Client: Here are the two sequences, target first.

Target, UPF0102 protein A3C11_02395 from the Parcubacteria group: MPIANSKIGQIGEDEAVGTLESKGYRIVTRNYDSPMGEIDIVAEKGRKLYFVEVKTSLDTHRDAFSPEERVDKRKRRRLQGLCEMYLARERIDPHTEWQIDIIAVTLDKDGKNPHIEHIENAVWDYRGVSY

Starting nanobody: QVQLQESGGGLVQPGGSLRLSCAASGRISNIRIMSWFRQAPGKEREFVAVAITYRGFTFYADSVQGRFTVSRDDAKNTVYLQMNSLKPEDTAVYYCAIPAGDESGEDAEYWGQGTQVTVSA

In silico complex, binder last:
């Protein structure tokens, strides 16, 4: 039986968390809310922060995902704004390194058999740079 | 604690312009985020614009993109919203807001009292 879209998103996010943990990331928070939208996952590894957007889809195939092609200029600015707001509101040291990643989770029609692609540093033009 | 006072609202014809101000006072240390929201009668409050000081980042709601500009004067602890090409749909009470974390709690926000903007012929 096909799984409802809301449950598909939750499955995808859970798979993304598991993937990050298996790679040695620590999950700082999930579903961080703000007026500009939500950050799906904030993770940490080696004193660096990773803001992770999770994209879950069923049965997708062609150029399954290209961050530049799928994330237009306005969405890139919104993602950067979400990250900047997180850093400011949580009072993170402005010299802290951070980046924005995308995890694409592709499930079969039944919401099973995940294929995971972790696209690191997917929003490069808007990153904080104070070093 | 921080107090916010908006000003600059008024009645204007469609196509006109207004400049809103929001002056922050009180215990002002390092205000990193200042936002504008608006609420029309019978509608939910909605995001308009944000200015984040650290990197000069600004962002706007789709409905105002290209018409509104947010800016700051840090010497006066004041944020501005320049509103051009105003439409009747822009009629609302405009609020300025600062997200604040404080001594023992998170999520203590500061909001101004609001300033009315009315766009009508």

Where does the binder sit?

Consultant: Mostly on a helical face of the target. I33 and I52 rest on greasy M85, with A88 beside it. R55 faces the acidic E84, and F57 and F59 cover an arginine-rich stretch around R77. In the target's loops, P35 and M36 meet the binder's F37, F47 and V50, while P94 meets Y54. Residues are numbered straight along each chain, not by an antibody scheme. Everything here about structure and binding is computed, not measured in a laboratory.

Client: Take R55→Y/F59→D, both in CDR2. What do the old residues do, and how does the variant fare?

Consultant: In the template, R55 lies against the target's E84 and forms a salt bridge with it; F59 covers the target's M36, R74, R77 and R78. The variant is far less likely to bind, by the model, and the template stays. No trustworthy placement emerges, so new contacts can't be read. Probably the site misses R55's charge, F59's aromatic bulk, or both.

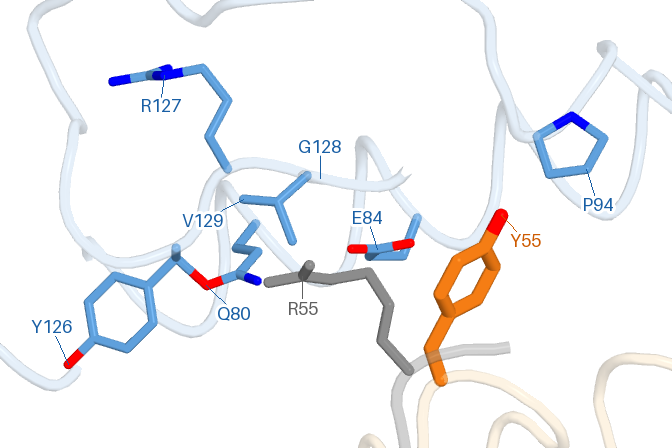
The change R55→Y beside the target's E84 and P94, with the variant laid onto the earlier pose; the old side chain is gray, the new one orange and the target's residues blue. Only one of the repeated predictions is pictured each time, with dashes for its possible hydrogen bonds; only those that persist from model to model count as bonds in the text.

Client: Next, P99→E/A108→G, in CDR3.

Consultant: P99 only grazes the target's R89, and A108 has no lasting partner. This variant is more likely to bind, by the model, and becomes the template, carrying E99 and G108. E99 forms a salt bridge with R89, and the binder's unchanged D107 now pairs with the target's R91. G108 still touches nothing. Acidic side chains plausibly suit this basic edge, though the two changes aren't separated.

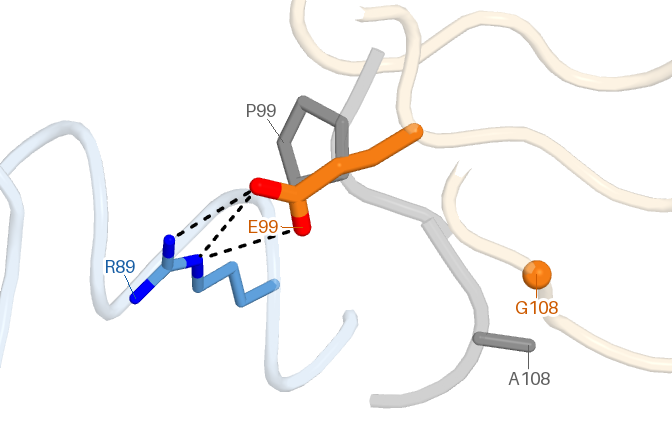
The changes P99→E and A108→G, with the target's R89.

Client: What about E99→I/D107→Y on that template?

Consultant: Both old residues hold salt bridges, E99 with the target's R89 and D107 with its R91. The variant is less likely to bind, by the model, so the template stays. I99 rests on the target's A88 and R89, and Y107 on R91, but both charge pairs are gone. F47 also leaves P35, and I52 leaves M85. The new contacts probably don't repay the lost pairing.

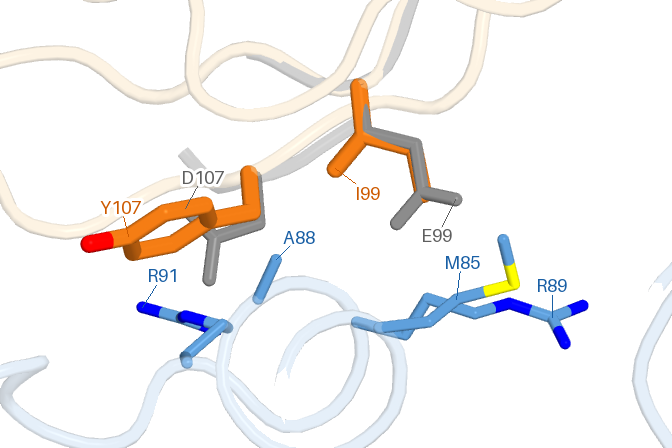
The changes E99→I and D107→Y near the target's A88, R89 and R91, with the old binder laid onto the new pose.

Client: Then I52→V/T58→A/F59→N, all in CDR2.

Consultant: I52 rests on the target's E84 and M85, T58 makes a backbone hydrogen bond to R77, and F59 covers M36, R77 and R78. The model rates the variant less likely to bind, and the template is kept. V52 merely skims E84 and A88, and A58 touches Y131 instead. N59 keeps M36 and its side chain hydrogen-bonds to R77's backbone. The binder's D62 gains a salt bridge with R77, yet the smaller side chains likely give up too much greasy contact.

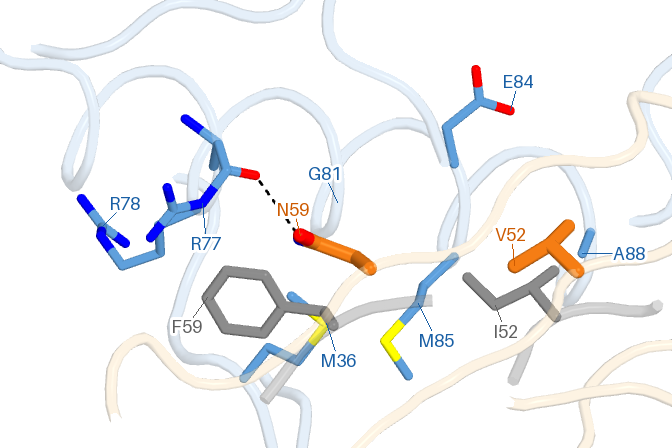
The changes I52→V and F59→N around the target's M36, R77, R78, E84 and M85.

Client: Now Y54→I/G101→D/D107→F.

Consultant: Y54 sits on the target's P94, G101 has no steady partner, and D107 pairs with R91. By the model, this variant is more likely to bind, so it becomes the template, now with I54, D101 and F107. I54 stays on P94, D101 takes over the salt bridge with R91, and F107 brushes R89 and R91. The binder's R32 now rests on R91 too. Keeping an acid for R91 may help, but the credit can't be divided among three changes.

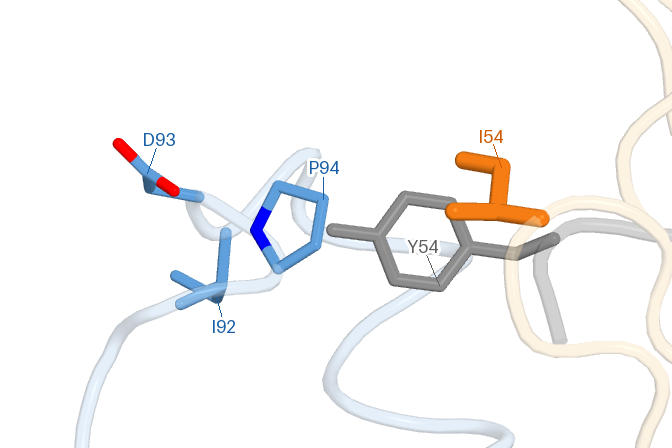
The change Y54→I near the target's I92, D93 and P94.

Client: And R32→Y/I54→T/F57→Y?

Consultant: R32's side chain hydrogen-bonds to the backbone of the target's A88 and lies against R91, despite their like charges. I54 meets P94, and F57 spreads over R77, Q80, G81 and E84. The variant is less likely to bind, by the model; the template stands. Y32 keeps only R91, and T54 just skims A88. Y57's side chain hydrogen-bonds to the backbone of R77 and G81 but leaves Q80. The polar gains evidently don't compensate, and the contacts don't show which change costs most.

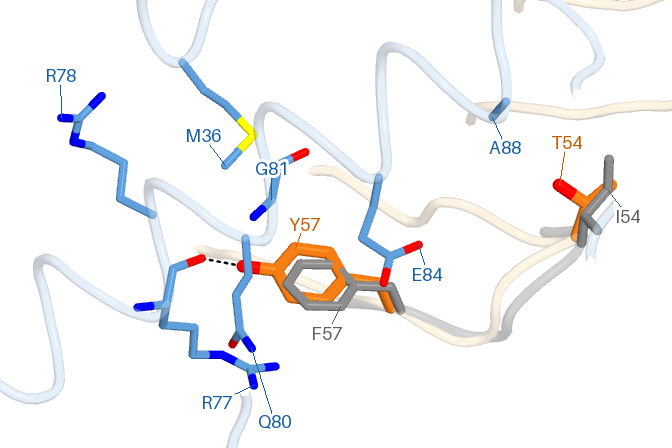
The changes I54→T and F57→Y around the target's R77, Q80, G81, E84 and A88.

Client: Consider G56→D/D101→G.

Consultant: G56 grazes the target's Y131, and D101 holds the salt bridge with R91. The variant is about as likely to bind as the template, by the model, so the template doesn't change. Neither new residue has a steady partner. I54 moves from P94 to A88, and G105 loses its backbone hydrogen bond to R91. Either D101's charge pair counts for little here, or the two changes offset each other.

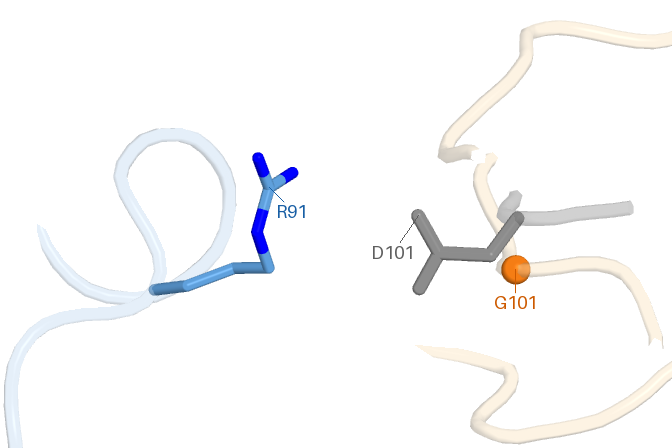
The change D101→G beside the target's R91.

Client: How does R55→K/F57→I do?

Consultant: R55 pairs with the target's E84, and its side chain also hydrogen-bonds to P94's backbone; F57 covers R77, Q80, G81 and E84. The model makes this variant less likely to bind, and the template remains. K55 keeps both the salt bridge and the hydrogen bond, but I57 reaches only E84. The binder shifts: V50 leaves M36, I52 leaves M85, and T58's backbone bond to R77 goes. Isoleucine is probably too small to cover what phenylalanine does.

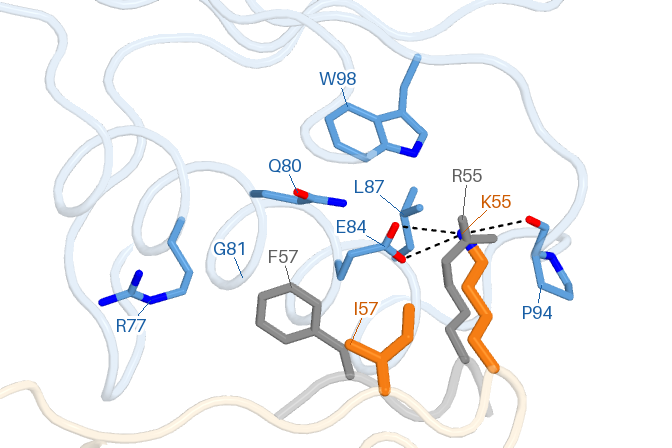
The changes R55→K and F57→I around the target's R77, Q80, G81, E84 and P94.

Client: Try I33→F/I52→K/T58→Q.

Consultant: I33, in CDR1, rests on the target's M85, A88 and R89; I52 sits on E84 and M85; T58 gives its backbone bond to R77. The variant is far less likely to bind, by the model, and the template holds. The predicted placement can't be trusted, so no new contacts can be named. One plausible cause is K52, which brings a charge to a spot where I52 meets greasy M85.

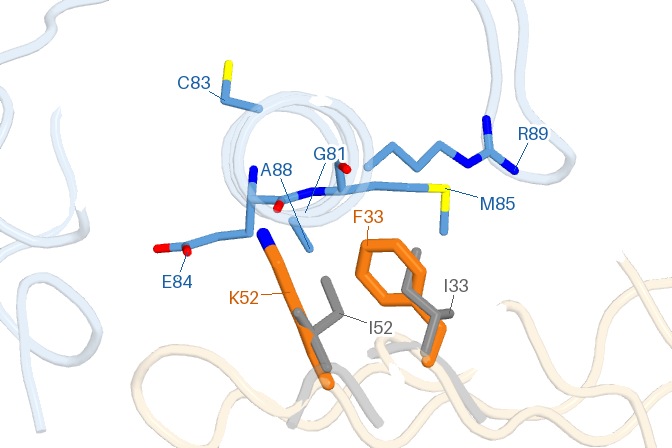
The changes I33→F and I52→K near the target's E84, M85, A88 and R89, with the variant laid onto the earlier pose.

Client: Next is R32→H/I54→L/F57→I.

Consultant: The old roles are R32 on the target's A88 and R91, I54 on P94, and F57 across R77, Q80, G81 and E84. By the model, the variant is much less likely to bind; the template stays. H32 scarcely meets A88, L54 finds no steady partner, and I57 again reaches only E84. T58's backbone bond to R77 is lost as well. Losing the aromatic ring at 57 likely contributes.

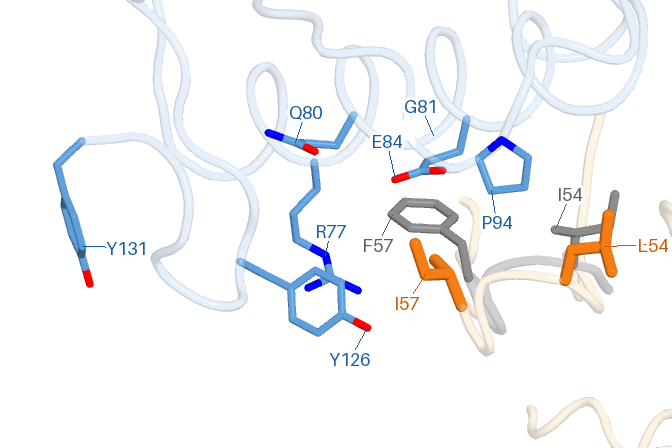
The changes I54→L and F57→I near the target's R77, Q80, G81, E84 and P94.

Client: And I33→T/R55→L/F57→L?

Consultant: I33 rests on the target's M85, A88 and R89, R55 pairs with E84, and F57 covers the helix from R77 to E84. The variant is far less likely to bind, by the model, and isn't carried forward. T33 scarcely reaches M85, L55 keeps only P94, and L57 only E84. F59 moves onto G81 and E84, leaving M36. An uncharged leucine can't pair with E84, which probably accounts for part of the loss.

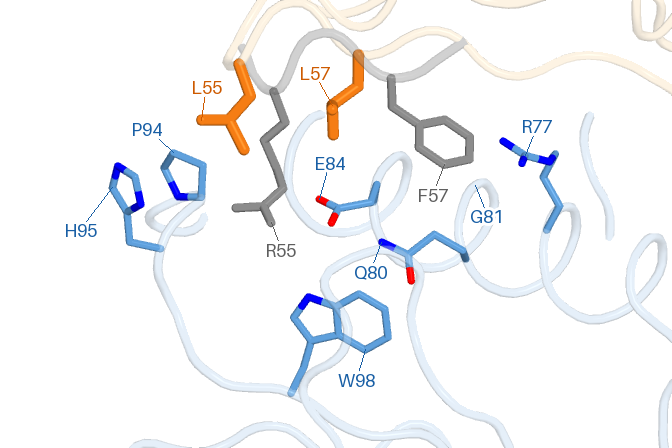
The changes R55→L and F57→L around the target's R77, Q80, G81, E84 and P94.

Client: Now I33→F/I52→K/F59→N.

Consultant: Here I33 and I52 share the target's M85, and F59 covers M36, R77 and R78. The variant is far less likely to bind, by the model, leaving the template in place. Again no reliable placement comes out. F33 and K52 also appear together in the earlier variant with Q58, so that pair may be harmful in itself, though neither change is tested alone.

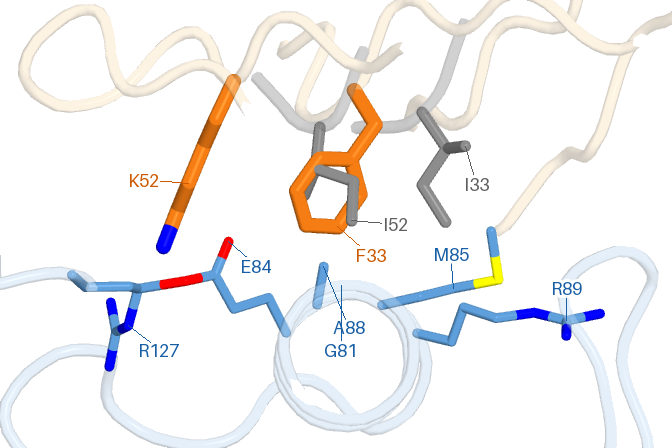
The changes I33→F and I52→K around the target's E84, M85, A88 and R89.

Client: What of R32→W/V50→Y/R55→W?

Consultant: R32 meets the target's A88 and R91, V50 rests on M36, and R55 pairs with E84. The model finds the variant far less likely to bind, so the template is retained. W32 lies on A88 and R91. Y50 touches M36 and M85, and its side chain hydrogen-bonds to G81's backbone. W55 spreads over E84, L87, A88 and P94. Contact is plentiful, but the salt bridge with E84 is gone, a likely part of the cost. The contacts don't explain its full size.

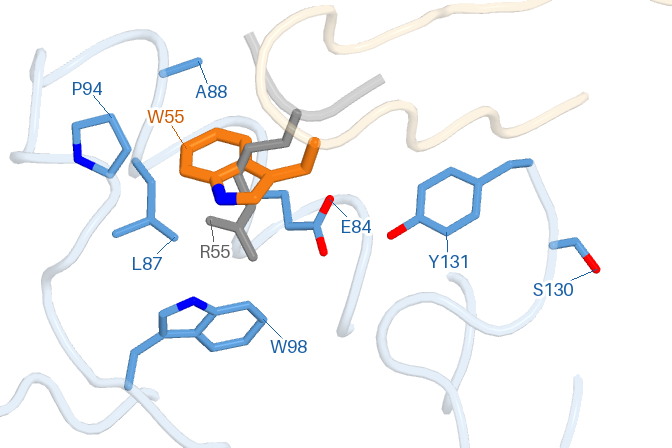
The change R55→W near the target's E84, L87, A88 and P94.

Client: Then R32→L/V50→I/R55→K.

Consultant: The same three positions, with the same old contacts. This variant is less likely to bind, by the model, and the template carries on. L32 only skims A88 and R91, I50 rests on M36 and M85, and K55 keeps the salt bridge with E84 and the hydrogen bond to P94's backbone. F47 leaves M36, and F57 leaves E84. L32 gives up the most direct contact, so it is a suspect, not a proven cause.

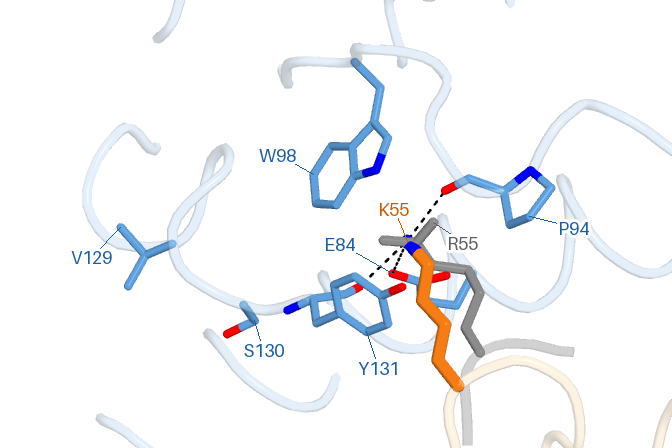
The change R55→K beside the target's E84, P94 and W98.

Client: How about R55→H/F57→R/D101→L?

Consultant: R55 pairs with the target's E84, F57 covers R77 through E84, and D101 pairs with R91. The variant is less likely to bind, by the model; the template stays. H55 just grazes E84, while R57 forms its own salt bridge there. L101 has no steady partner, and V50 leaves M36. R57 keeps a partner for E84 but probably suits neighbouring R77 poorly, since both are positive.

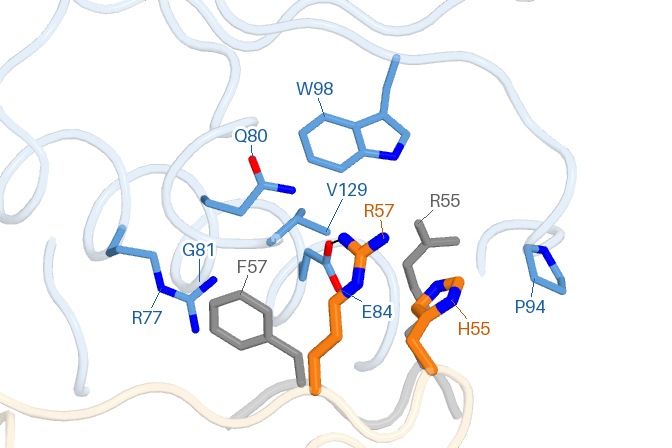
The changes R55→H and F57→R around the target's R77, Q80, G81 and E84.

Client: Next, I52→Y/R55→V/F107→Y.

Consultant: I52 rests on the target's E84 and M85, R55 pairs with E84, and F107 lightly touches R89 and R91. By the model, the variant is far less likely to bind, and the template is unchanged. Y52 adds a side-chain hydrogen bond to G81's backbone, and Y107 rests on R89. V55 still touches E84 but can't pair with its charge, which likely hurts. I33 also leaves R89, and V50 leaves M36.

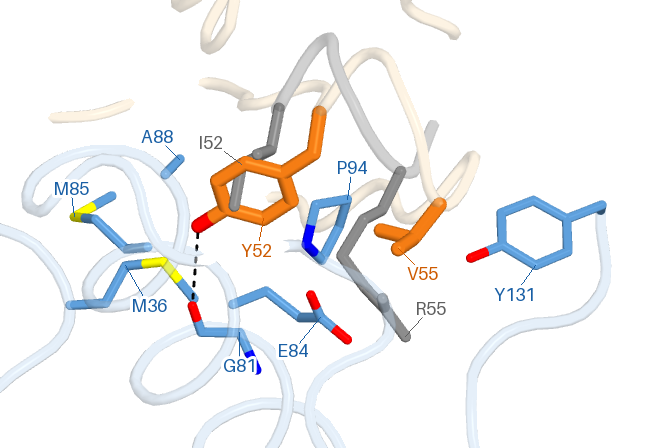
The changes I52→Y and R55→V near the target's G81, E84, M85 and P94.

Client: And N30→R/I54→P/D102→T?

Consultant: N30 and D102 have no steady partner, while I54 rests on the target's P94. The variant is more likely to bind, by the model, and becomes the template, with R30, P54 and T102. R30 and T102 still hold nothing on the target, and P54 only skims P94. The binder's R32 now rests on A88 as well as R91. These contacts don't explain the gain, and no single change can claim it.

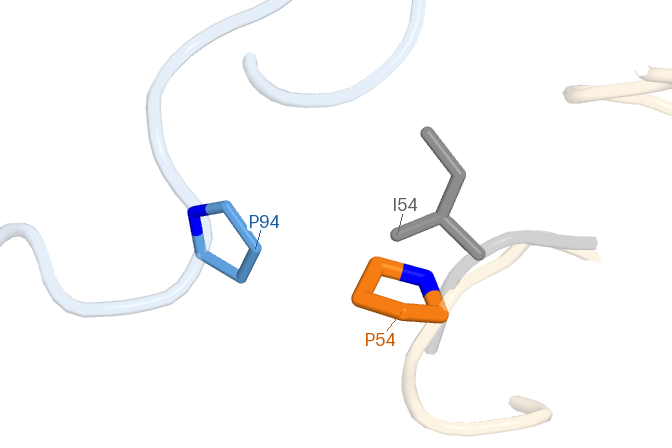
The change I54→P beside the target's P94.

Client: On that template, R32→Y/I33→D/R55→V.

Consultant: R32 lies on the target's A88 and R91, I33 on M85, A88 and R89, and R55 pairs with E84. The variant is far less likely to bind, by the model, so the template stays. Its placement is too uncertain to read contacts from. D33 probably puts a charge where a greasy side chain is wanted, and V55 can't answer E84.

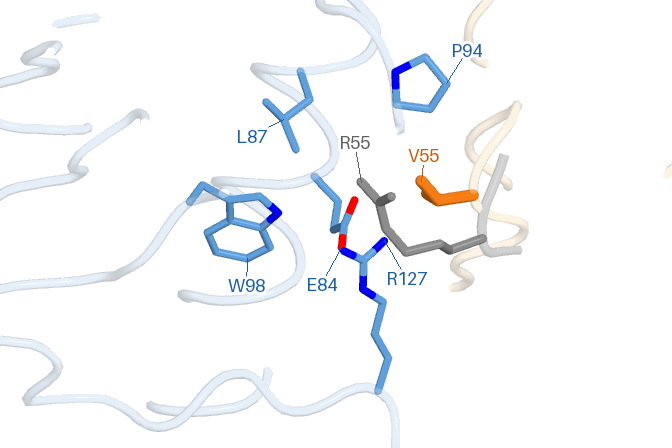
The change R55→V near the target's E84, L87 and P94.

Client: Which design is best overall?

Consultant: The template with R30, P54 and T102, which also carries E99, D101, F107 and G108. It is far more likely to bind than the starting nanobody, by the model, with moderate confidence in the predicted interface.

Best design: QVQLQESGGGLVQPGGSLRLSCAASGRISRIRIMSWFRQAPGKEREFVAVAITPRGFTFYADSVQGRFTVSRDDAKNTVYLQMNSLKPEDTAVYYCAIEADTESGEFGEYWGQGTQVTVSA

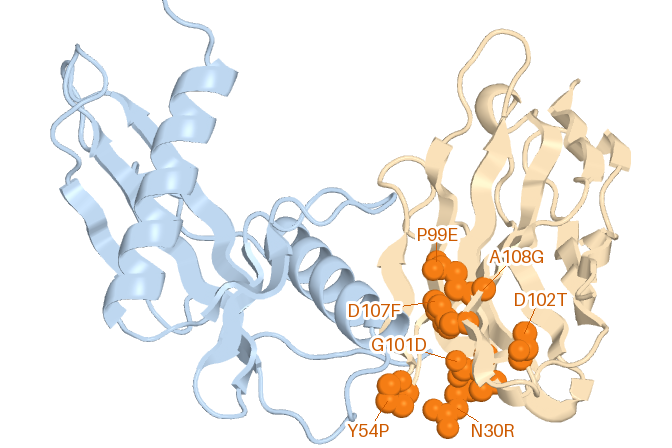
The whole complex, with the target pale blue, the binder pale orange and the side chains that differ from the start as orange spheres.

Client: What does this target want from a binder?

Consultant: The predictions favor a greasy center ringed by matched charges. I33 and I52 serve the target's M85 and its surroundings; F, T and D at 33, and V, K and Y at 52, all appear in weaker variants. F57 and F59 cover the stretch from R77 to E84 and reach M36. Smaller or polar replacements there never accompany a gain, and neither does R57.

At 55, the predictions favor arginine, facing E84. Uncharged replacements go with losses, mostly large ones. Lysine keeps the salt bridge, yet both its variants fall short, each with other changes aboard. R32 is also best left alone, though its like charge near R91 makes the reason unclear.

In CDR3, an acid at 99 suits R89. D101 can pair with R91, but reverting it alongside D56 costs nothing visible, so that pair looks optional. F107 comes in with a gain; Y107 appears only in weaker variants. Position 54 looks more tolerant, since Y, I and P all occur in successive templates.

What the predictions advise against is trimming the aromatics, leaving E84 unpaired, or placing charge against M85. Nearly all of this rests on changes made together, so each lesson is a lead to test one change at a time.